# Mutating a nanobody against a bacterial transposase family protein

The target is a transposase family protein from Alphaproteobacteria, possibly a single domain of it. The site is mostly helical and mixes charged, polar and hydrophobic side chains.

Target sequence: MERRGSKRFAEQISQALRAEFGGNPSSVKTVARLVNANERAVKNWFDAVNGPNGEFLIRLCRHSDQVLETVLLLSGRTELVKIRNILCAKEKLRQILALLEEIESANPDS

Starting nanobody: DVQLQESGGGLVQAGGSLRLSCAASGSTLSDGGMGWWRQAPGKEREFVARIFLGGSTKLADSVKGRFTISIDSAENTLALQMNRLKPEDTAVYYCFAQGRDLYWGQGTQVTVSS

Predicted complex (target, then binder):
């Protein structure tokens, strides 16, 4: 039971890290620098040997939306994932509209 | 549980196109979204693309501009449109869904010949 839960956590974090940063040795170095962890520990996270402890998990969430979404899914807070994705879409739309407004202001006769 | 079935793989010449589909049964269009990973012979499984129910997407840098991911929530199916295929796209493509667990399909072979 505990092994199954630990494996699920480690696999989900590994998937998130590899999707976010890639799966190569430079990705390990990048993440180690970002969260101030030793490279061996980080490589173990990428390889799903084990997951990060809570402090490192918090640091990873600061640098990766993929890790954050994984944590929300694992904690059963799927509504928060939906809300965040909608808000990100709204923000991107706002940025596009602002860009179009800027272009129209620069070329009023167009 | 969640069952995922890929289709649409095959042999195609470089520069060609393929469309992969993933049919899902059970409660599969989870809020964690669905996507595609691939694995070439002798290599580790590699992220390709992901889409959430809200329509936001993420694609690997190696496929941006060439691949498009979409979902038909009414049909409970996921699609990957692969254009301008290259030999390096040759791999087994796996559909996945993310929730409290990771769910994987059986894989479908895509082979791109020069």
């Amino acid at each position: 039971m505990e092994r199954r839960g630990s494996k699920r956590f480690a696999e989900q974090i590994s998937q998130a890290l590899r999707a976010e940063f890639g799966g190569n040795p430079s990705s390990v170095k990048t993440v180690a620098r970002l969260v101030n962890a030793n490279e061996r520990a980080v490589k173990n996270w990428f390889d799903a040997v084990n997951g990060p402890n809570g402090e490192f998990l918090i640091r990873l969430c600061r640098h990766s939306d993929q890790v954050l979404e994984t944590v929300l899914l694992l904690s059963g807070r799927t509504e928060l994932v939906k809300i965040r994705n909608i808000l990100c879409a709204k923000e991107k739309l706002r940025q596009i509209l602002a860009l179009l407004e800027e272009i129209e202001s620069a070329n009023p006769d167009s | 549980d969640v069952q995922l079935q890929e289709s649409g793989g095959g042999l195609v010449q470089a520069g060609g196109s393929l469309r992969l589909s993933c049919a899902a049964s059970g409660s599969t269009l989870s809020d964690g979204g669905m996507g595609w990973w691939r694995q070439a012979p002798g290599k580790e499984r590699e992220f390709v693309a992901r889409i959430f129910l809200g329509g936001s997407t993420k694609l690997a840098d190696s496929v941006k501009g060439r691949f498009t991911i979409s979902i038909d929530s009414a049909e409970n199916t996921l699609a990957l449109q692969m254009n301008r295929l290259k030999p390096e796209d040759t791999a087994v493509y796996y559909c996945f869904a993310q929730g409290r667990d990771l769910y994987w399909g059986q894989g479908t072979q895509v082979t791109v010949s020069s």

Numbering runs sequentially along each chain, without an antibody scheme. All structures here are computed, and every outcome comes from a structure prediction model's score for the interface, with nothing measured.

Initially, the nanobody's framework meets target Q15, R18 and A19, its CDR2 loop meets Q66 and E69, and its CDR3 loop meets R8, E11, Q12, T70 and L73. Each trial mutates the best design so far and is compared with it.

## Trial 1

What happens with G to H at position 99 and D to N at position 101, both in CDR3?

The pair is inferior by the score and is dropped. Binder G99 made a backbone hydrogen bond to target Q12, and D101 a salt bridge with target R8. The variant cannot be placed reliably, and either mutation could be responsible.

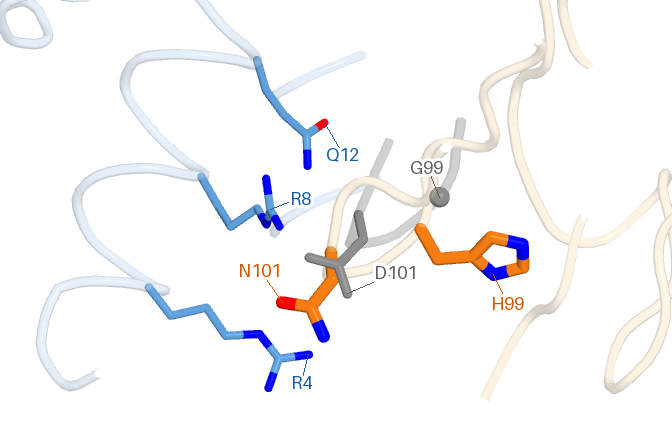
Positions 99 (G to H) and 101 (D to N) near target R4, R8 and Q12, with old side chains gray, new ones orange and target residues blue. Here and below, any dashes link polar atoms that lie close in one sampled model; the text follows the consensus of the predictions, so the two can differ.

## Trial 2

How do S to Y at position 56 in CDR2 and R to K at position 100 in CDR3 fare?

The score is about level, so neither is kept. Binder S56 only grazed target N85, and tyrosine brushes more residues without settling against any. Lysine preserves the charge at 100, but the backbone hydrogen bonds to target R8 and Q12 fade.

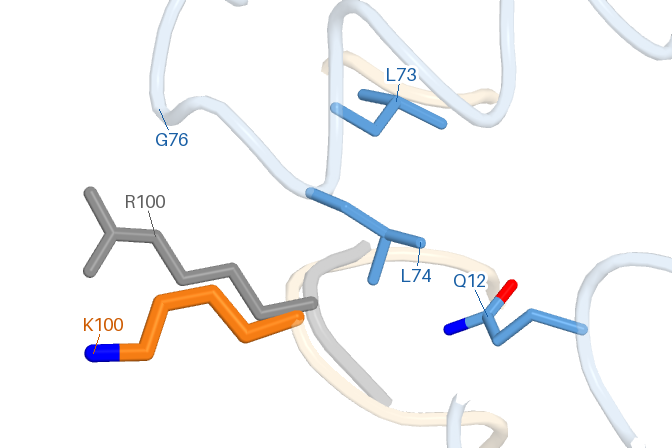
R to K at position 100, with target Q12, L73, L74 and G76.

## Trial 3

What does G to Y at position 99 do?

It is expected to reduce affinity and is set aside. The backbone bond to target Q12 gives way to an uncertain binding arrangement. Glycine's flexibility may matter in this version of the nanobody.

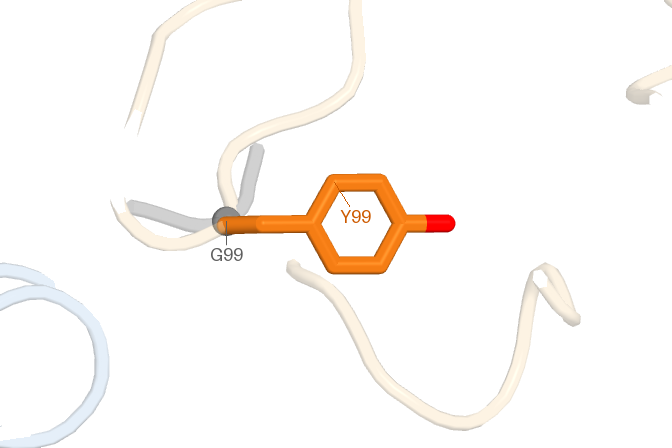
G to Y at position 99, with no target residue near enough to draw.

## Trial 4

And G to E at position 99?

This too is inferior by the score, so glycine stays. Again no dependable complex emerges to compare with glycine's bond to target Q12. Similar results from acidic and aromatic side chains suggest that charge alone is not the cause.

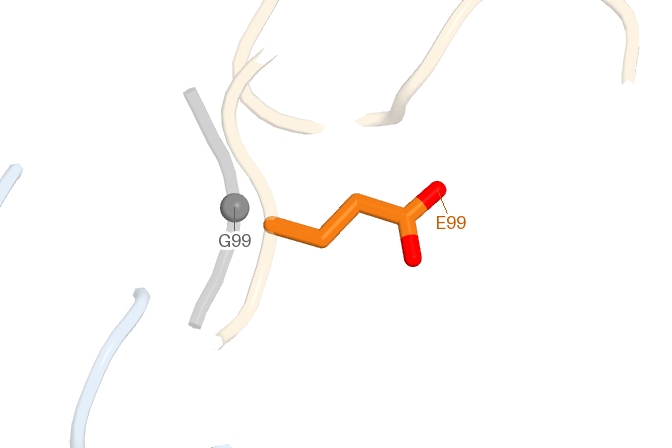
G to E at position 99, with no target residue within drawing range.

## Trial 5

What follows from G to V at position 55 in CDR2?

It is expected to enhance affinity greatly and is carried forward. Glycine had no consistent contact, whereas valine rests against target N85. Binder R50 gains a salt bridge with target E69, and binder F52 and L53 gain packing with target L73 and T78, respectively, although binder Q98 stops packing against target Q12. The branched side chain may steady the whole loop.

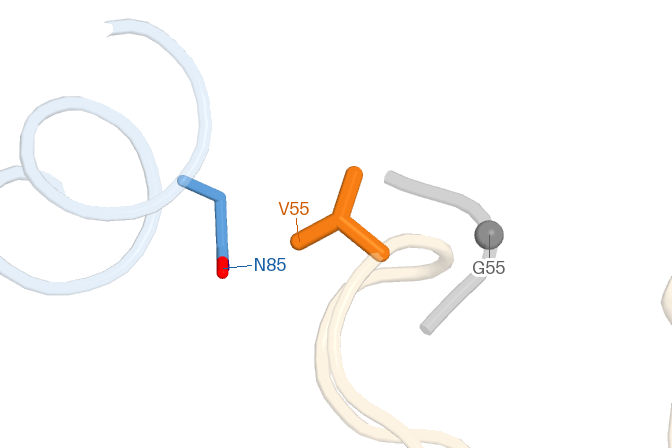
G to V at position 55, beside target N85.

## Trial 6

How does L to H at position 53 in CDR2 compare?

Histidine is inferior by the score, and leucine remains. Leucine lay against target T78, V81 and K82; histidine loses V81, while binder W104 loses target Q15. A polar ring probably suits this partly hydrophobic patch less well.

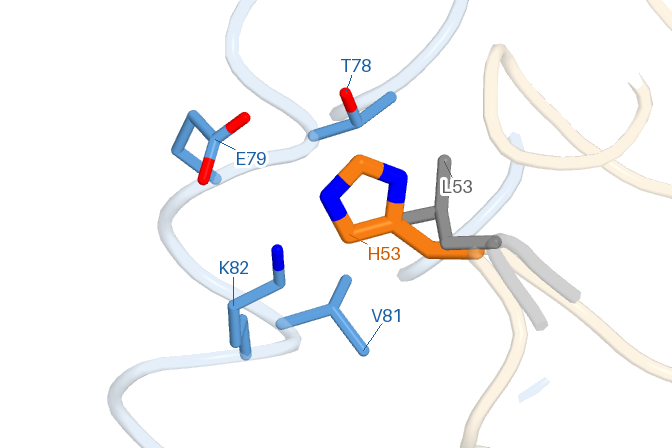
L to H at position 53, with target T78, E79, V81 and K82.

## Trial 7

What about K to Y at position 58 in CDR2?

Tyrosine is superior by the score and joins the best design so far. Lysine formed a salt bridge with target E20 and touched Q66. Tyrosine lies across target D65, Q66 and E69 and hydrogen bonds to E69. Binder W37 gains target A19, while binder R50 loses its bond to target Q66. A broad ring with a hydroxyl seems worth more here than the salt bridge.

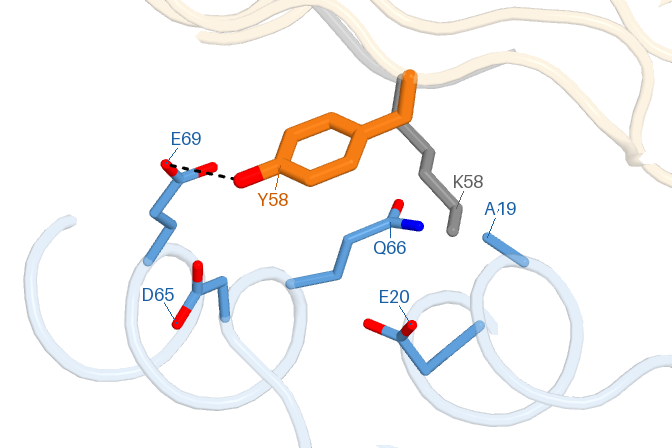
K to Y at position 58, with target A19, E20, D65, Q66 and E69.

## Trial 8

What is the effect of F to S at position 52 in CDR2?

A large reduction in affinity is expected, and serine is discarded. Phenylalanine covered target E69, L73 and V81. Serine hydrogen bonds to target E69 and, through the backbone, N85, while binder S56 loses its bond to E69. The new polar contacts apparently cannot replace the hydrophobic bulk.

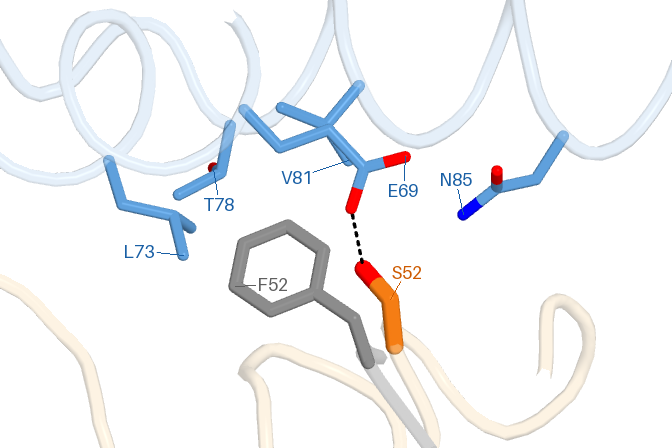
F to S at position 52, with target E69, L73, T78, V81 and N85.

## Trial 9

Where does Y to D at position 58 lead?

The variant is inferior by the score, so tyrosine stays. Of the ring's contacts, aspartate retains only target Q66, and its negative charge sits near target E69, where repulsion is likely. Binder V55 and S56 also lose contacts.

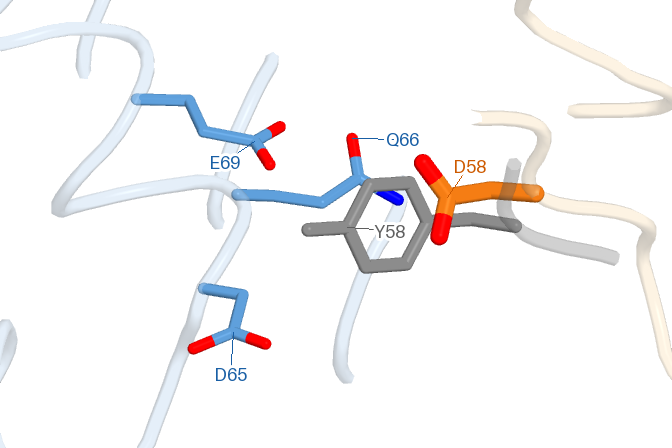
Y to D at position 58, with target D65, Q66 and E69.

## Trial 10

How does Q to N at position 98 in CDR3 fare?

It is expected to reduce affinity and is not kept. Glutamine hydrogen bonded to target Q12 and T70 and leaned on L73; asparagine holds only Q12. One carbon shorter, it probably cannot span both helices. Binder R50's salt bridge and R100's backbone bond also disappear.

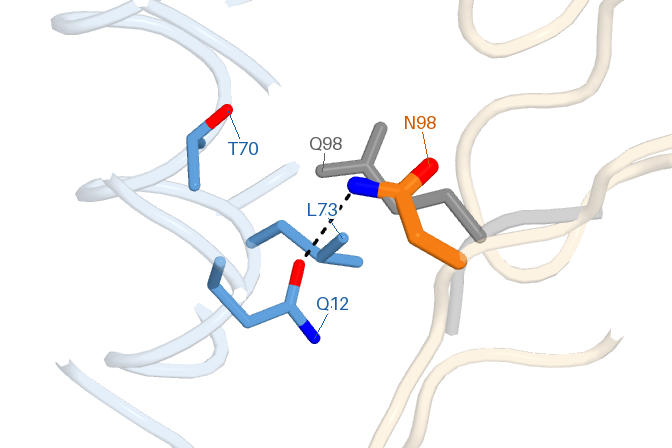
Q to N at position 98, with target Q12, T70 and L73.

## Trial 11

What does D to N at position 101 do alone?

Predicted affinity is essentially unchanged, and aspartate remains. Its salt bridge with target R8 dwindles to a glancing contact, so the bridge appears dispensable. This points toward histidine at 99 as the trouble in trial 1, although the background has since changed.

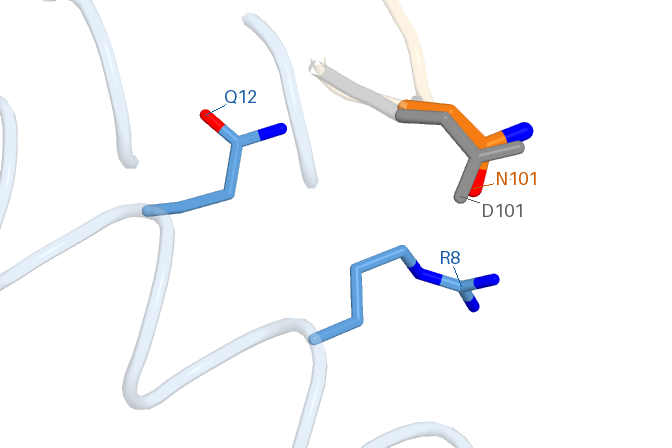
D to N at position 101, with target R8 and Q12.

## Trial 12

What comes of Y to L at position 58?

Leucine is inferior by the score and is dropped. It touches target A19 and Q66 but gives up D65 and E69, including the hydrogen bond. Binder V55 also loses target N85. Hydrophobicity alone seems insufficient on this polar surface.

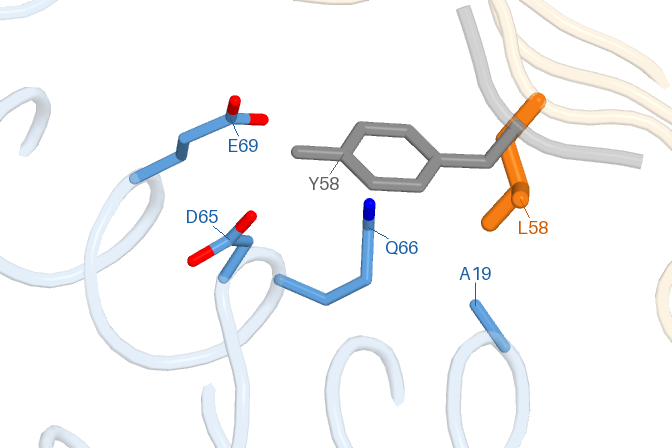
Y to L at position 58, with target A19, D65, Q66 and E69.

## Trial 13

What happens with R to E at position 100?

The score hardly moves, and arginine stays. Both residues hydrogen bond to target Q12 through the backbone, which plausibly explains why reversing the charge matters so little.

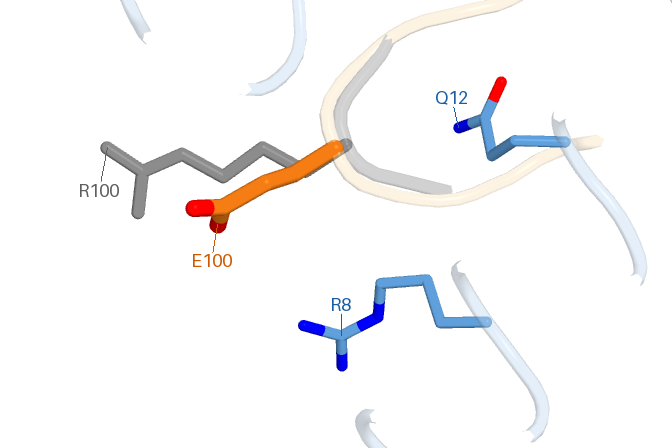
R to E at position 100, with target R8 and Q12.

## Trial 14

How does L to R at position 53 turn out?

It is far inferior by the score and is discarded. Leucine's fit against target T78, V81 and K82 is replaced by a complex too uncertain to interpret. A long cation may be poorly suited beside hydrophobic V81 and positive K82.

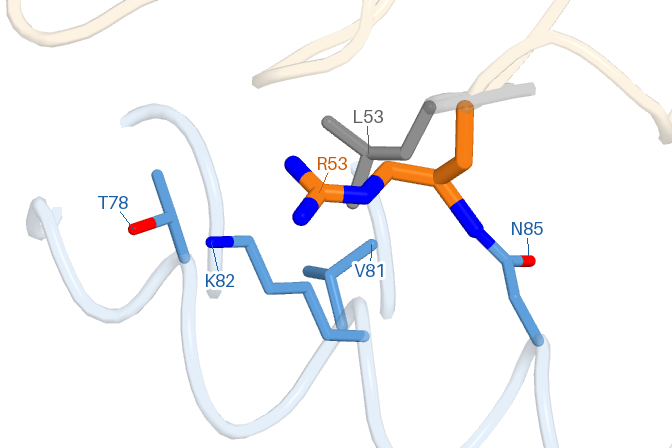
L to R at position 53, with target T78, V81, K82 and N85.

## Trial 15

What do F to M at position 52 and G to Y at position 99 do together?

They are expected to enhance affinity, and both are carried forward. Methionine keeps target E69 but loses L73 and V81, while tyrosine preserves the backbone bond to target Q12. Binder R50 trades its salt bridge with target E69 for a hydrogen bond to Q15, and target K82 passes from binder L53 to V55.

These contacts do not clearly explain the gain, and neither mutation can be credited alone. Given trial 3, tyrosine's effect at 99 appears to depend on the rest of the nanobody.

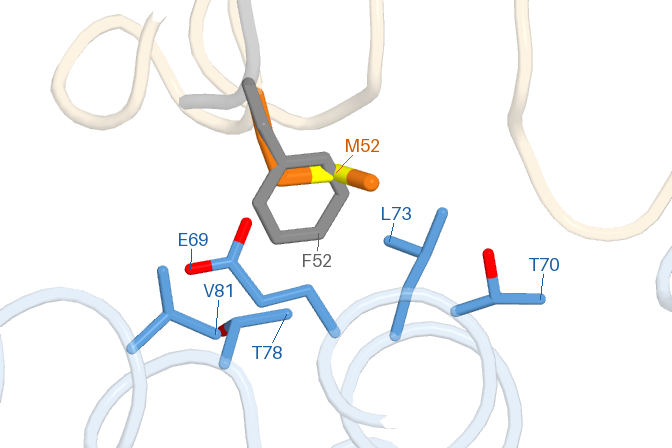
F to M at position 52, with target E69, T70, L73, T78 and V81.

## Trial 16

How does L to M at position 102 in CDR3 compare?

The score ranks it inferior, so leucine stays. Leucine nestled against target E11, Q12 and Q15; methionine loses E11. Binder W37 and R50 also lose target A19 and Q15, respectively. The branched shape may fit this helix more snugly.

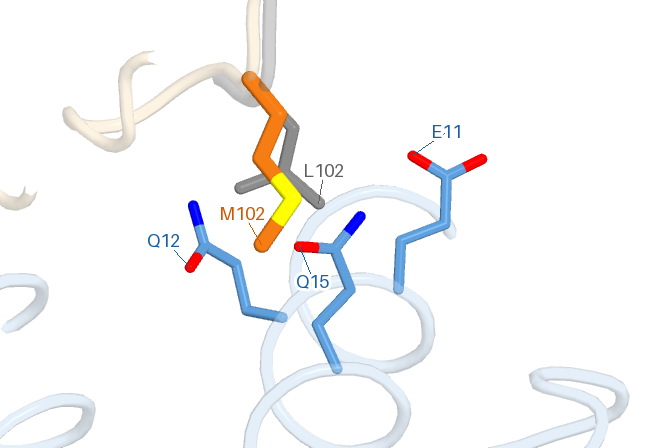
L to M at position 102, with target E11, Q12 and Q15.

## Trial 17

What about V to S at position 55 with R to I at position 100?

Reduced affinity is expected, and both are dropped. Serine replaces valine's packing against target K82 and N85 with a hydrogen bond to N85. Isoleucine keeps the backbone bond to target Q12 and adds L74, while binder R50 and L102 lose target Q15. Since position 100 tolerated glutamate, losing valine is the likelier cause, though it is not isolated.

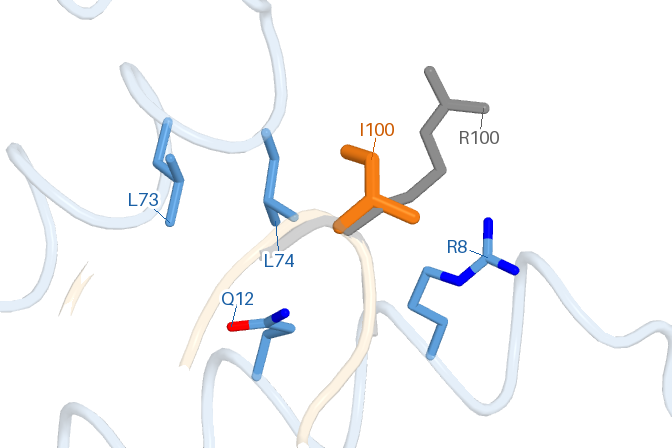
R to I at position 100, with target R8, Q12, L73 and L74.

## Trial 18

What results from S to A at position 56 with Y to L at position 58?

The combination is far inferior by the score and is not kept. Binder S56 now hydrogen bonds to target E69 and N85, which alanine's side chain cannot do. Leucine keeps only target Q66. Leucine alone cost less in trial 12, suggesting that the serine contributes, though the backgrounds differ.

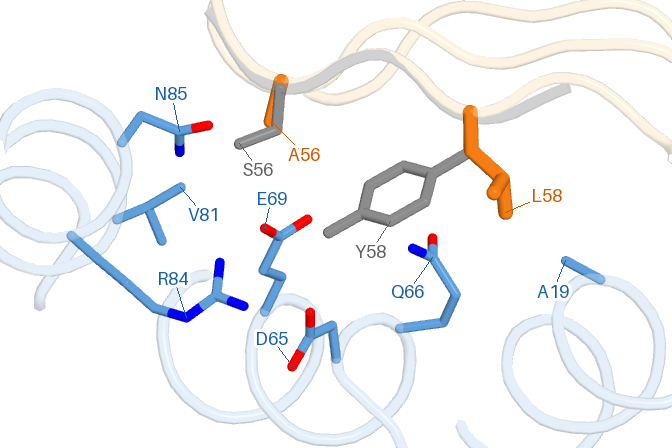
Y to L at position 58 and S to A at position 56, with target A19, D65, Q66, E69, V81, R84 and N85.

## Trial 19

What does Y to K at position 58 do?

Restoring lysine is expected to reduce affinity, so tyrosine remains. The salt bridge with target E20 returns and Q66 is retained, but the contacts with D65 and E69 go, as does binder S56's bond to target N85. As in trial 7, the ring seems the better match.

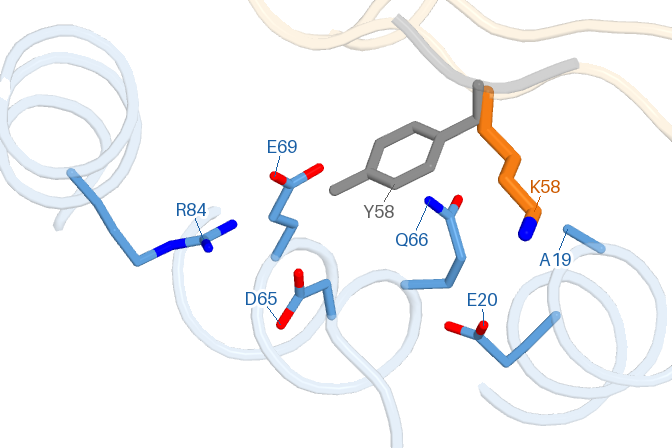
Y to K at position 58, with target A19, E20, D65, Q66, E69 and R84.

## What the predictions favor

The best design overall comes from trial 15 and carries M52, V55, Y58 and Y99. It is far superior to the start by the score, with a confidently modelled interface.

Final nanobody: DVQLQESGGGLVQAGGSLRLSCAASGSTLSDGGMGWWRQAPGKEREFVARIMLGVSTYLADSVKGRFTISIDSAENTLALQMNRLKPEDTAVYYCFAQYRDLYWGQGTQVTVSS

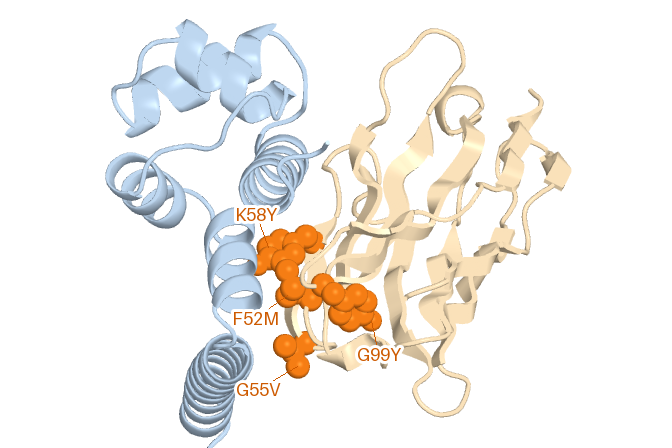
The whole final complex, with the target pale blue, the nanobody pale orange and side chains that differ from the start as orange spheres.

In CDR2, the predictions favor a sizeable hydrophobic residue at 52, leucine at 53 against target T78 and V81, and valine at 55 against target K82 and N85. They favor tyrosine at 58 over target D65, Q66 and E69, and probably serine at 56 for its hydrogen bonds.

In CDR3, they favor glutamine at 98, bridging target Q12 and T70, and leucine at 102 along target E11, Q12 and Q15. Charge at 100 and 101 matters little. Tyrosine at 99 is supported only alongside M52 in the improved background. Binder W37, F47, R50 and F96 complete the interface but were never mutated.

The predictions argue against serine at 52, histidine or arginine at 53, aspartate, leucine or lysine at 58, a shorter amide at 98 and methionine at 102. Overall, this target appears to reward close packing and well-placed hydrogen bonds more than salt bridges.